Researcher: The site features a phenylalanine on the last helix of the target, the archaeal RNA polymerase subunit Rpo11, with a three-helix minibinder set against it.

Target sequence: MELNIIKEEKDMLQVELVGETHTLANILKEELYEDPKVKGAAYVKEDSLTSNPRIVIRTSGKKPMTALKDAAKRIQKQTDDFVSKFERAN

Starting binder: QSFAELLREFRRLFGGDPDDPDDGGIFGYDDPDDLSDAEIAAAVERSYEVAIRISPELAEFVKDLARILYNLLGLDAEAEAFFRKYS

Folding the sequences together gives this model.
Amino acid sequence: MELNIIKEEKDMLQVELVGETHTLANILKEELYEDPKVKGAAYVKEDSLTSNPRIVIRTSGKKPMTALKDAAKRIQKQTDDFVSKFERAN
Amino acid sequence: QSFAELLREFRRLFGGDPDDPDDGGIFGYDDPDDLSDAEIAAAVERSYEVAIRISPELAEFVKDLARILYNLLGLDAEAEAFFRKYS
Repeated sequence: MELNIIKEEKDMLQVELVGETHTLANILKEELYEDPKVKGAAYVKEDSLTSNPRIVIRTSGKKPMTALKDAAKRIQKQTDDFVSKFERAN
Repeated sequence: QSFAELLREFRRLFGGDPDDPDDGGIFGYDDPDDLSDAEIAAAVERSYEVAIRISPELAEFVKDLARILYNLLGLDAEAEAFFRKYS
């Protein structure tokens, strides 16, 4: 399972999430929208049967790759918070 | 119910009220710059060890997130150790 860079420009990045579900790709897209320097985040699936999910990220004021890294770190923190609270409540 | 739906519901219920400035649970941008690579790798492993006790779906999500995160951060050795241990 890998992250492939499909296209990279100064303010735009398209990545492919090899072997990933729509679930994780959608969560990454939603978290990217929280970054004020992200001007667009789109989840794209090219074909219904065979394609991996793709995310297109547009930024201003930080590199798109940095925004993606920051979003992934925030999701990891949220996941840790969730599992910790779930474990404590049970 | 999938983990994505549970996480969205968690964020909605416990993320605070954006119309209430005293409710600090707003999902605004939080800069993660104070997390070291080692702290991230430890958090990933801890999250996975808890997740396998909760559900297989959550554990799979944590593994998928770990794969992306380790790849993005260039933590090849940590990724290899994690996936060898929890393959």

Modeller: All the structures are computer models, and every binding effect is predicted from them rather than measured. Replacements are always in the binder, and each candidate is compared with the baseline, the best design so far.

Researcher: With lysine in place of both Arg46 and Leu72, which way does binding move?

Modeller: Sharply down, in the prediction, with no reliable pose. Arg46 normally pairs with target Asp80, while Leu72 nestles against target Leu3, Leu68 and Lys69. A charge probably suits that greasy patch poorly.

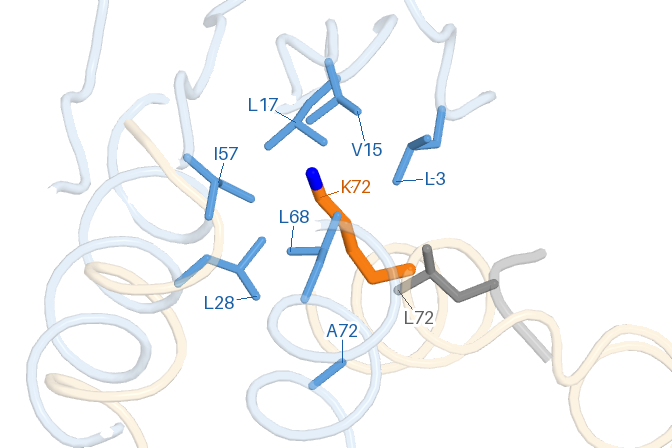
Lysine in place of Leu72, overlaid on the baseline pose near target Leu3 and Leu68, with the old side chain gray, the new orange and target residues blue. Each close-up shows one of several predicted models, with close polar atoms joined by dashes; the text counts only contacts that most of the models share.

Researcher: If the binder carries asparagine in place of Arg67 and histidine in place of Asn71, does binding strengthen?

Modeller: No, predicted binding stays about the same. Asn67 still touches target Met1, and His71 rests on target Glu2 and Leu3, to no evident benefit.

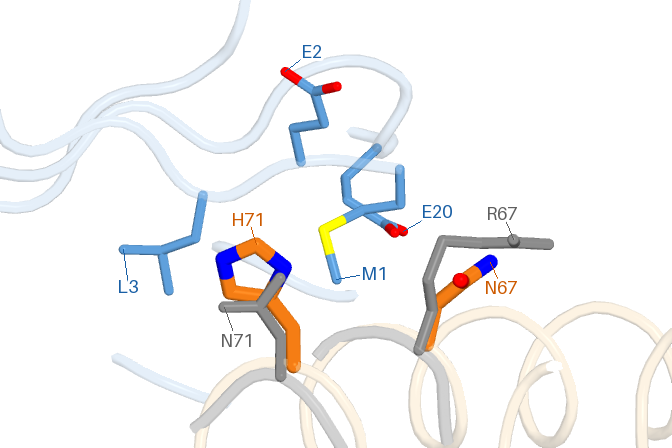
Asparagine in place of Arg67 and histidine in place of Asn71, beside target Met1, Glu2 and Leu3.

Researcher: Leucine in place of Asp30, histidine in place of Ile54, glutamate in place of Ile68: keep or toss?

Modeller: Toss; predicted binding is far worse, and no convincing pose emerges. Both isoleucines cover hydrophobic target surface, Ile54 at Val83 and Phe86, Ile68 at Leu17 and Leu24. Glu68 would also approach target Glu20, possibly repelling it.

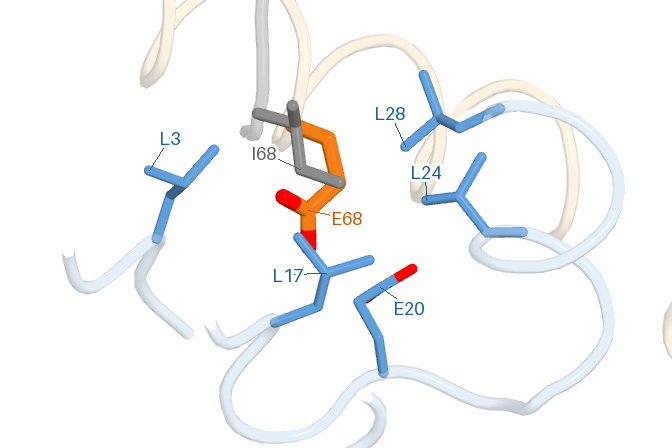
Glutamate in place of Ile68, overlaid on the baseline pose near target Leu17, Glu20 and Leu24.

Researcher: What direction for alanine in place of both Leu7 and Ile54, with threonine in place of Ile68?

Modeller: Downward; modelled binding deteriorates. Ala7 loses target Ile27, Ala54 loses target Val83, and Thr68 trades its packing for a hydrogen bond to target Glu20. That bond seemingly cannot repay the lost hydrophobic contact.

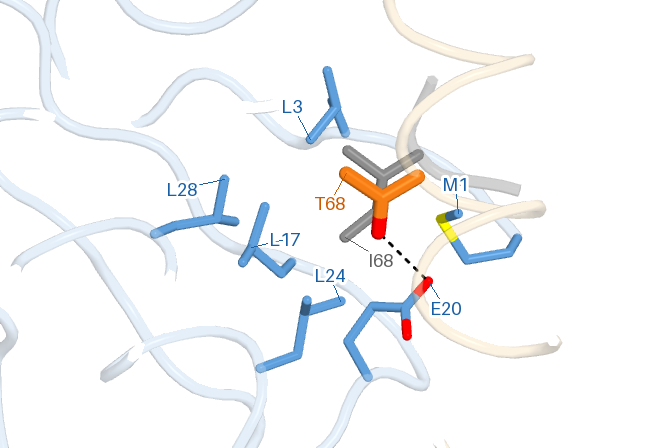
Threonine in place of Ile68, near target Leu17, Glu20 and Leu24.

Researcher: Would leucine in place of Phe27, glutamate in place of Arg46 and glutamine in place of Leu69 strengthen binding?

Modeller: No, it is predicted to weaken greatly. Gln69 hydrogen-bonds to target Gln76 but leaves target Lys73, and Leu27 finds no lasting partner. Reversing the charge at 46 removes the salt bridge to target Asp80, a plausible cost.

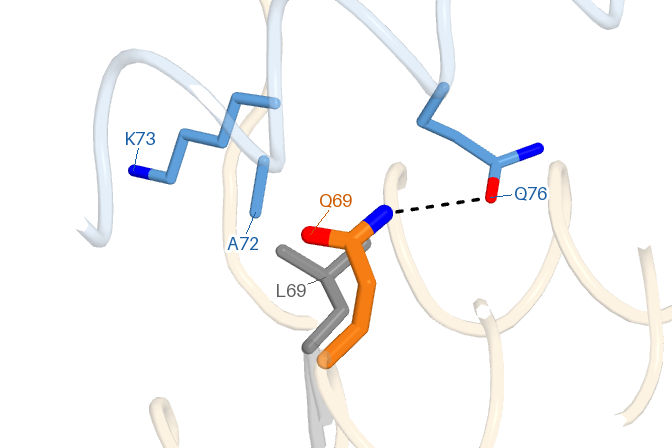
Glutamine in place of Leu69, beside target Ala72, Lys73 and Gln76.

Researcher: Keep or toss phenylalanine in place of Tyr29, threonine in place of Ser47 and arginine in place of Leu58?

Modeller: Toss; computed binding worsens greatly, leaving the pose uncertain. Phe29 lacks the hydroxyl that bonds to target Lys62, Thr47 might disturb hydrogen bonds to target Gln76 and Asp80, and Arg58 would put charge beside target Phe82.

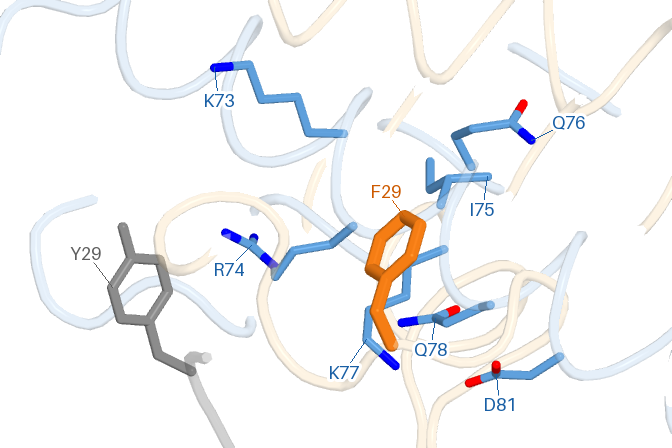
Phenylalanine in place of Tyr29, overlaid on the baseline pose near target Arg74, Lys77 and Gln78.

Researcher: Where does binding go with lysine in place of Leu7, isoleucine in place of Leu65 and glutamate in place of Leu72?

Modeller: Far down, the prediction says, without a dependable pose. Leu65 ordinarily meets target Ile75 and Gln76. The likelier trouble is charge arriving where Leu7 covers target Ile27 and Leu72 covers the target's leucines.

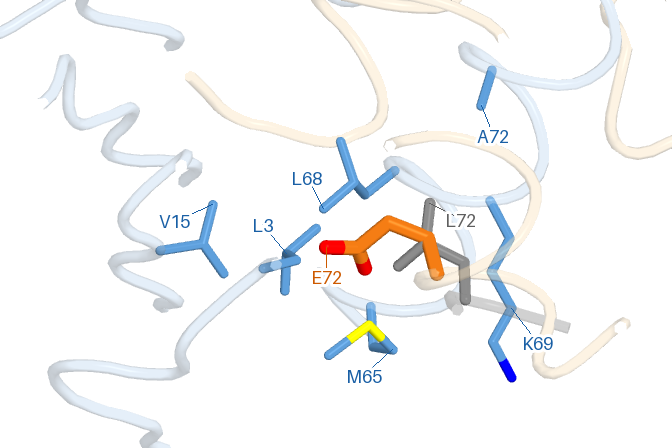
Glutamate in place of Leu72, overlaid on the baseline pose near target Leu3, Leu68 and Lys69.

Researcher: Is binding stronger with lysine in place of Asp30, serine in place of Phe61 and aspartate in place of Leu73?

Modeller: No, it is expected to be much weaker, and the binder has no trustworthy placement. Phe61 spans target Leu24, Ile27 and Ile75, which little serine presumably cannot do. Leu73's packing against target Lys73 is also at stake.

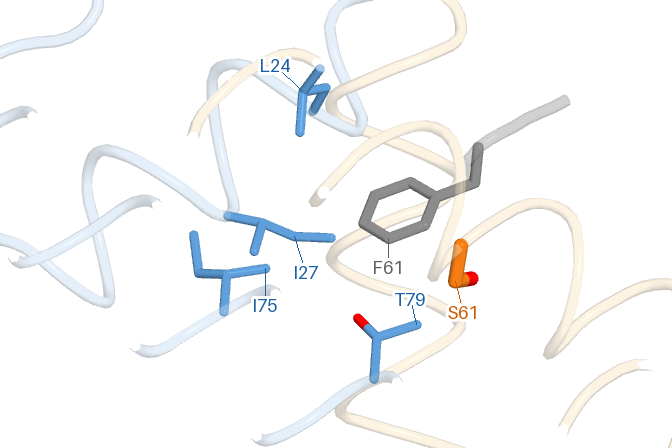
Serine in place of Phe61, overlaid on the baseline pose near target Leu24, Ile27 and Ile75.

Researcher: Phenylalanine in place of Tyr29 with glutamine in place of Leu72: keep or toss?

Modeller: Toss; predicted binding falls steeply, again with no settled pose. Even an uncharged polar group may suit the target's leucine patch badly, though the missing hydroxyl at 29 could contribute.

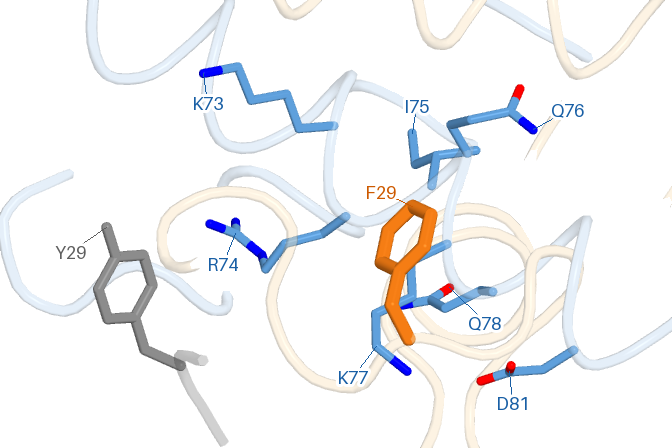
Phenylalanine in place of Tyr29, overlaid on the baseline pose near target Arg74, Lys77 and Gln78.

Researcher: Which direction for methionine in place of Ala43 and glutamine in place of Asn71?

Modeller: Upward; predicted binding improves, and both enter the baseline. Met43 keeps the backbone hydrogen bond to target Gln76 and adds packing along target Gln76, Lys77 and Asp80. Gln71 hydrogen-bonds to the backbone of target Leu3. Extra reach may help at either position. Tyr29 loses its bond to target Lys62, so that looks dispensable.

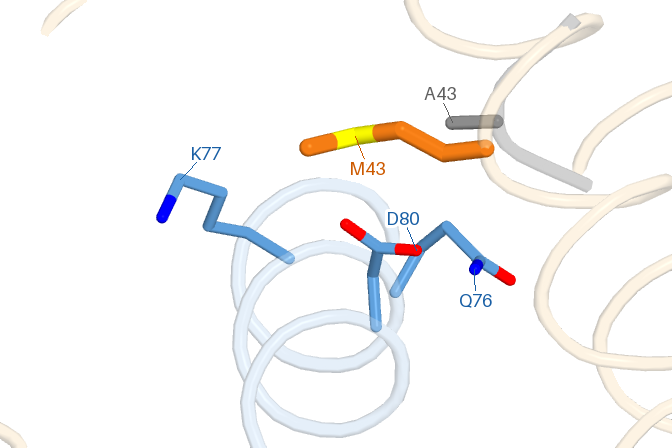
Methionine in place of Ala43, beside target Gln76, Lys77 and Asp80.

Researcher: Would methionine in place of Phe14, alanine in place of Arg46 and phenylalanine in place of Leu72 tighten binding?

Modeller: No, modelled binding is far weaker. Met14 adds target Asp81 and Phe72 adds target Ala72, but Ala46 gives up the salt bridge to target Asp80 and a hydrogen bond to target Ser84. Those losses may outweigh the gains.

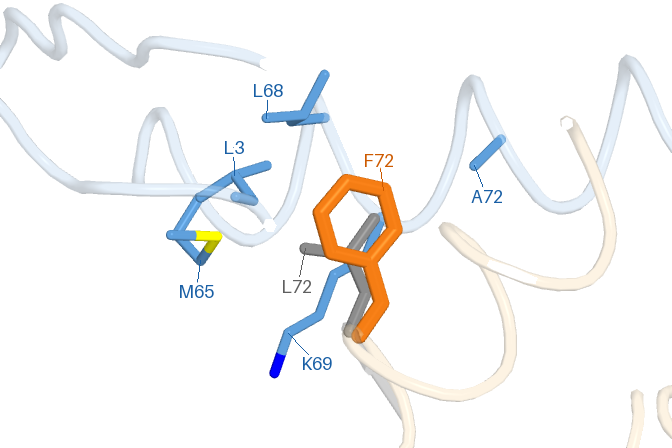
Phenylalanine in place of Leu72, near target Leu3, Leu68 and Ala72.

Researcher: Keep or toss valine in place of Pro32, alanine in place of Val50 and leucine in place of Ile68?

Modeller: Keep; computed binding improves, so all three join the baseline. Val32 settles against target Asp70, Lys73 and Arg74, where proline only grazes the surface. Ala50 retains target Val83, and the binder's Leu68 retains target Met1 and Leu3, though each sheds a contact. The closer loop packing may help, but it is not isolated.

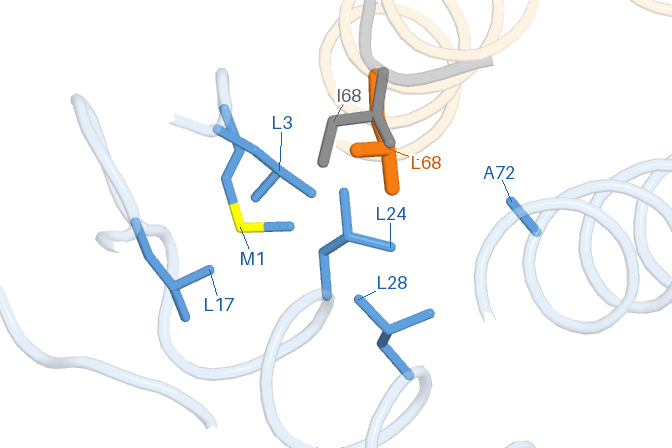
Leucine in place of Ile68, near target Met1, Leu3 and Leu24.

Researcher: How does binding shift with isoleucine in place of Met43, phenylalanine in place of Ala50 and valine in place of Ile54?

Modeller: It drops heavily in the prediction. Ile43 loses target Lys77 and the backbone bond to target Gln76, and Val54 hardly reaches target Phe86. Phe50 touches more of the target's helix, but its bulk might hold the neighbours away.

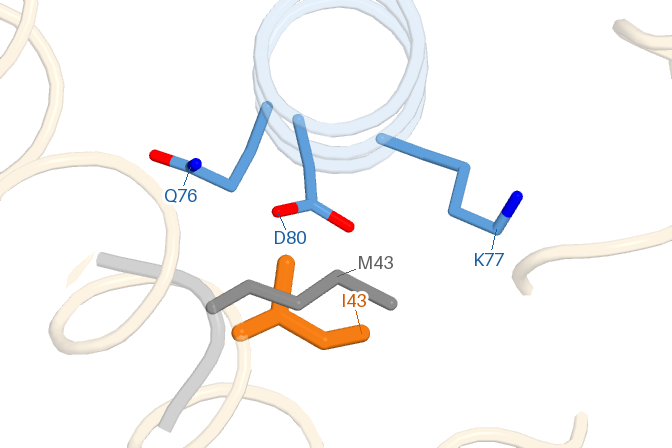
Isoleucine in place of Met43, beside target Gln76, Lys77 and Asp80.

Researcher: Does binding strengthen with phenylalanine in place of Leu7, tyrosine in place of Phe10 and arginine in place of Gly16?

Modeller: No, it is predicted to stay roughly level. Phe7 extends from target Ile27 to Gln78, Thr79 and Phe82, Tyr10 hydrogen-bonds to target Asp81, and Arg16 has no stable partner. The contacts don't explain the lack of gain.

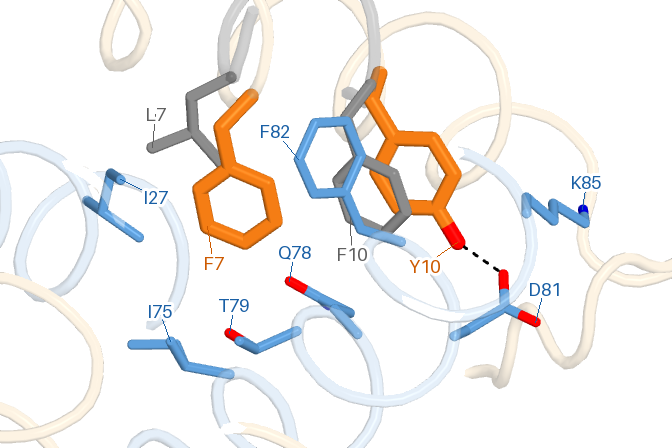
Tyrosine in place of Phe10 and phenylalanine in place of Leu7, near target Ile27, Asp81 and Phe82.

Researcher: Just phenylalanine in place of Leu7 and arginine in place of Gly16: keep or toss?

Modeller: Either; predicted binding barely changes, so the baseline stands. Phe7 makes the same wider contacts, and omitting Tyr10 matters little here.

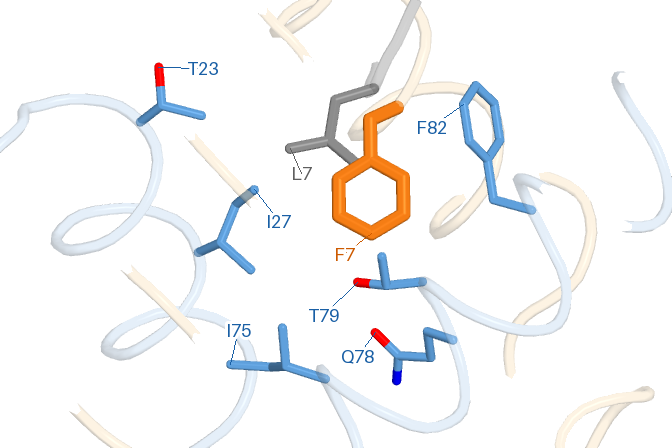
Phenylalanine in place of Leu7, near target Ile27, Thr79 and Phe82.

Researcher: Which direction for asparagine in place of Asp33 and leucine in place of both Ile40 and Gln71?

Modeller: No real change is predicted. Asn33 removes a like charge near target Asp70, and Leu40 still meets target Lys73. Leu71 gains target Met1 but loses the backbone bond to target Leu3. These effects may cancel.

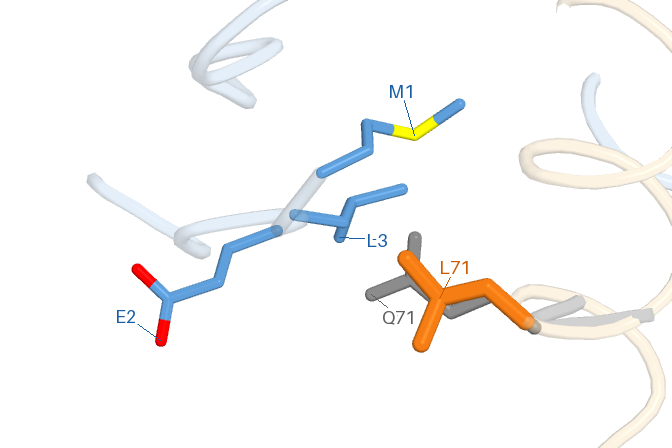
Leucine in place of Gln71, beside target Met1, Glu2 and Leu3.

Researcher: Would tyrosine in place of Leu35, tryptophan in place of Ile54 and phenylalanine in place of Leu72 strengthen binding?

Modeller: No, expected binding is far weaker. Tyr35 meets target Lys77, and Phe72 adds target Leu3 and Ala72. Trp54 trades target Val83 and Glu87 for Phe82, which the binder's Leu58 loses. The larger rings may simply fit poorly.

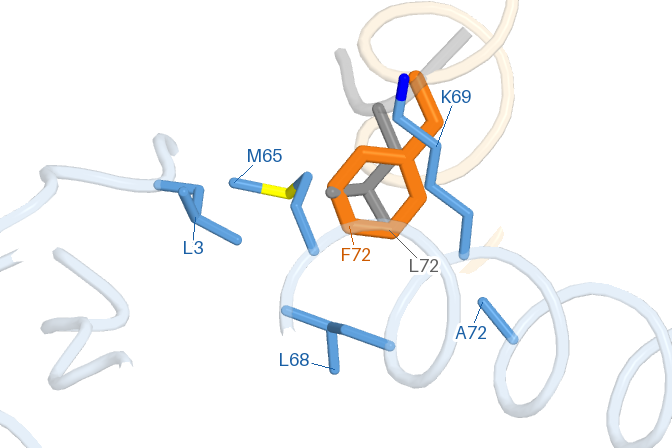
Phenylalanine in place of Leu72, near target Leu3, Leu68 and Ala72.

Researcher: Glutamate in place of both Phe3 and Ile54, phenylalanine in place of Leu58: keep or toss?

Modeller: Toss; modelled binding worsens. Phe58 spreads over target Thr79, Phe82 and Val83, but Glu3 makes no lasting contact, and Glu54 retains only target Phe86, an unlikely partner for a charge. Arg11 also loses its salt bridge to target Glu31.

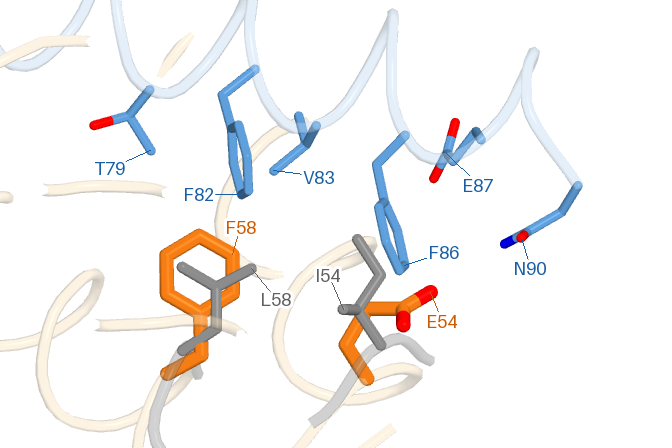
Phenylalanine in place of Leu58 and glutamate in place of Ile54, near target Phe82, Val83 and Phe86.

Researcher: Which way with phenylalanine in place of Leu7, tyrosine in place of Phe10 and alanine in place of Leu58?

Modeller: Upward; predicted binding improves, and all three are kept. Phe7 and Tyr10 again reach target Phe82, with Tyr10 bonding to target Asp81. Ala58 leaves the interface, while the binder's Phe3 gains target Phe82 and Val83, and its Leu6 gains target Phe86. The two rings bring no gain alongside Leu58 and Arg16, so alanine may make room for the first helix, though restoring Gly16 could also matter.

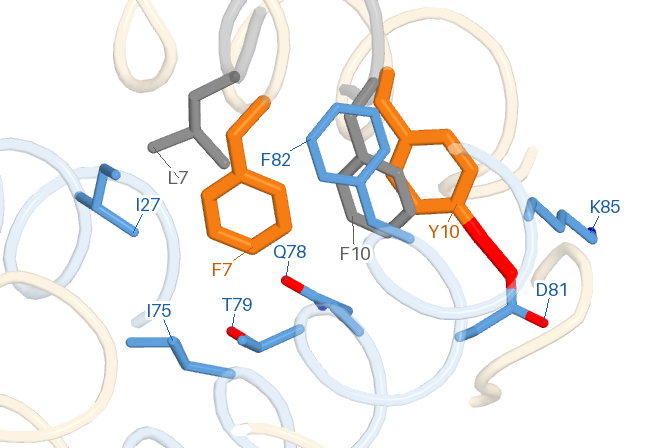
Tyrosine in place of Phe10 and phenylalanine in place of Leu7, near target Ile27, Asp81 and Phe82.

Researcher: Which design comes out best overall?

Modeller: That last candidate, with a confidently modelled interface and predicted binding far better than the start. It carries forward Phe7, Tyr10, Val32, Met43, Ala50, Ala58, Leu68 and Gln71.

Final binder: QSFAELFREYRRLFGGDPDDPDDGGIFGYDDVDDLSDAEIAAMVERSYEAAIRISPEAAEFVKDLARLLYQLLGLDAEAEAFFRKYS

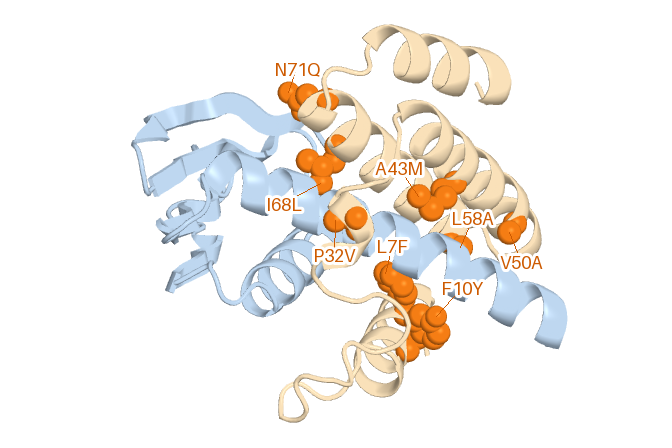
The whole final complex, target pale blue and binder pale orange, with side chains that differ from the start as orange spheres.

Researcher: So what does this target want from a binder?

Modeller: The predictions favor well-fitted hydrophobic cover with polar pairs around it. Target Ile27 and Phe82 take aromatic rings from binder positions 7 and 10, paired with a small residue at 58. Binder Phe61 covers target Leu24 and Ile27, Ile54 covers target Val83 and Phe86, and leucines at 68 and 72 cover the patch around target Leu3. Binder Val32 and Met43 lie along the target's long polar side chains, while Gln71 reaches its backbone. Arginines at binder 8, 11, 46 and 53 pair with target Glu30, Glu31, Asp80 and Glu87.

The predictions disfavor candidates with charged or polar groups at 7, 61, 68 or 72, and every candidate that replaces Arg46, Ile54 or Leu72, even with something similar or larger. Since replacements always come in groups, these single-position preferences remain inferences.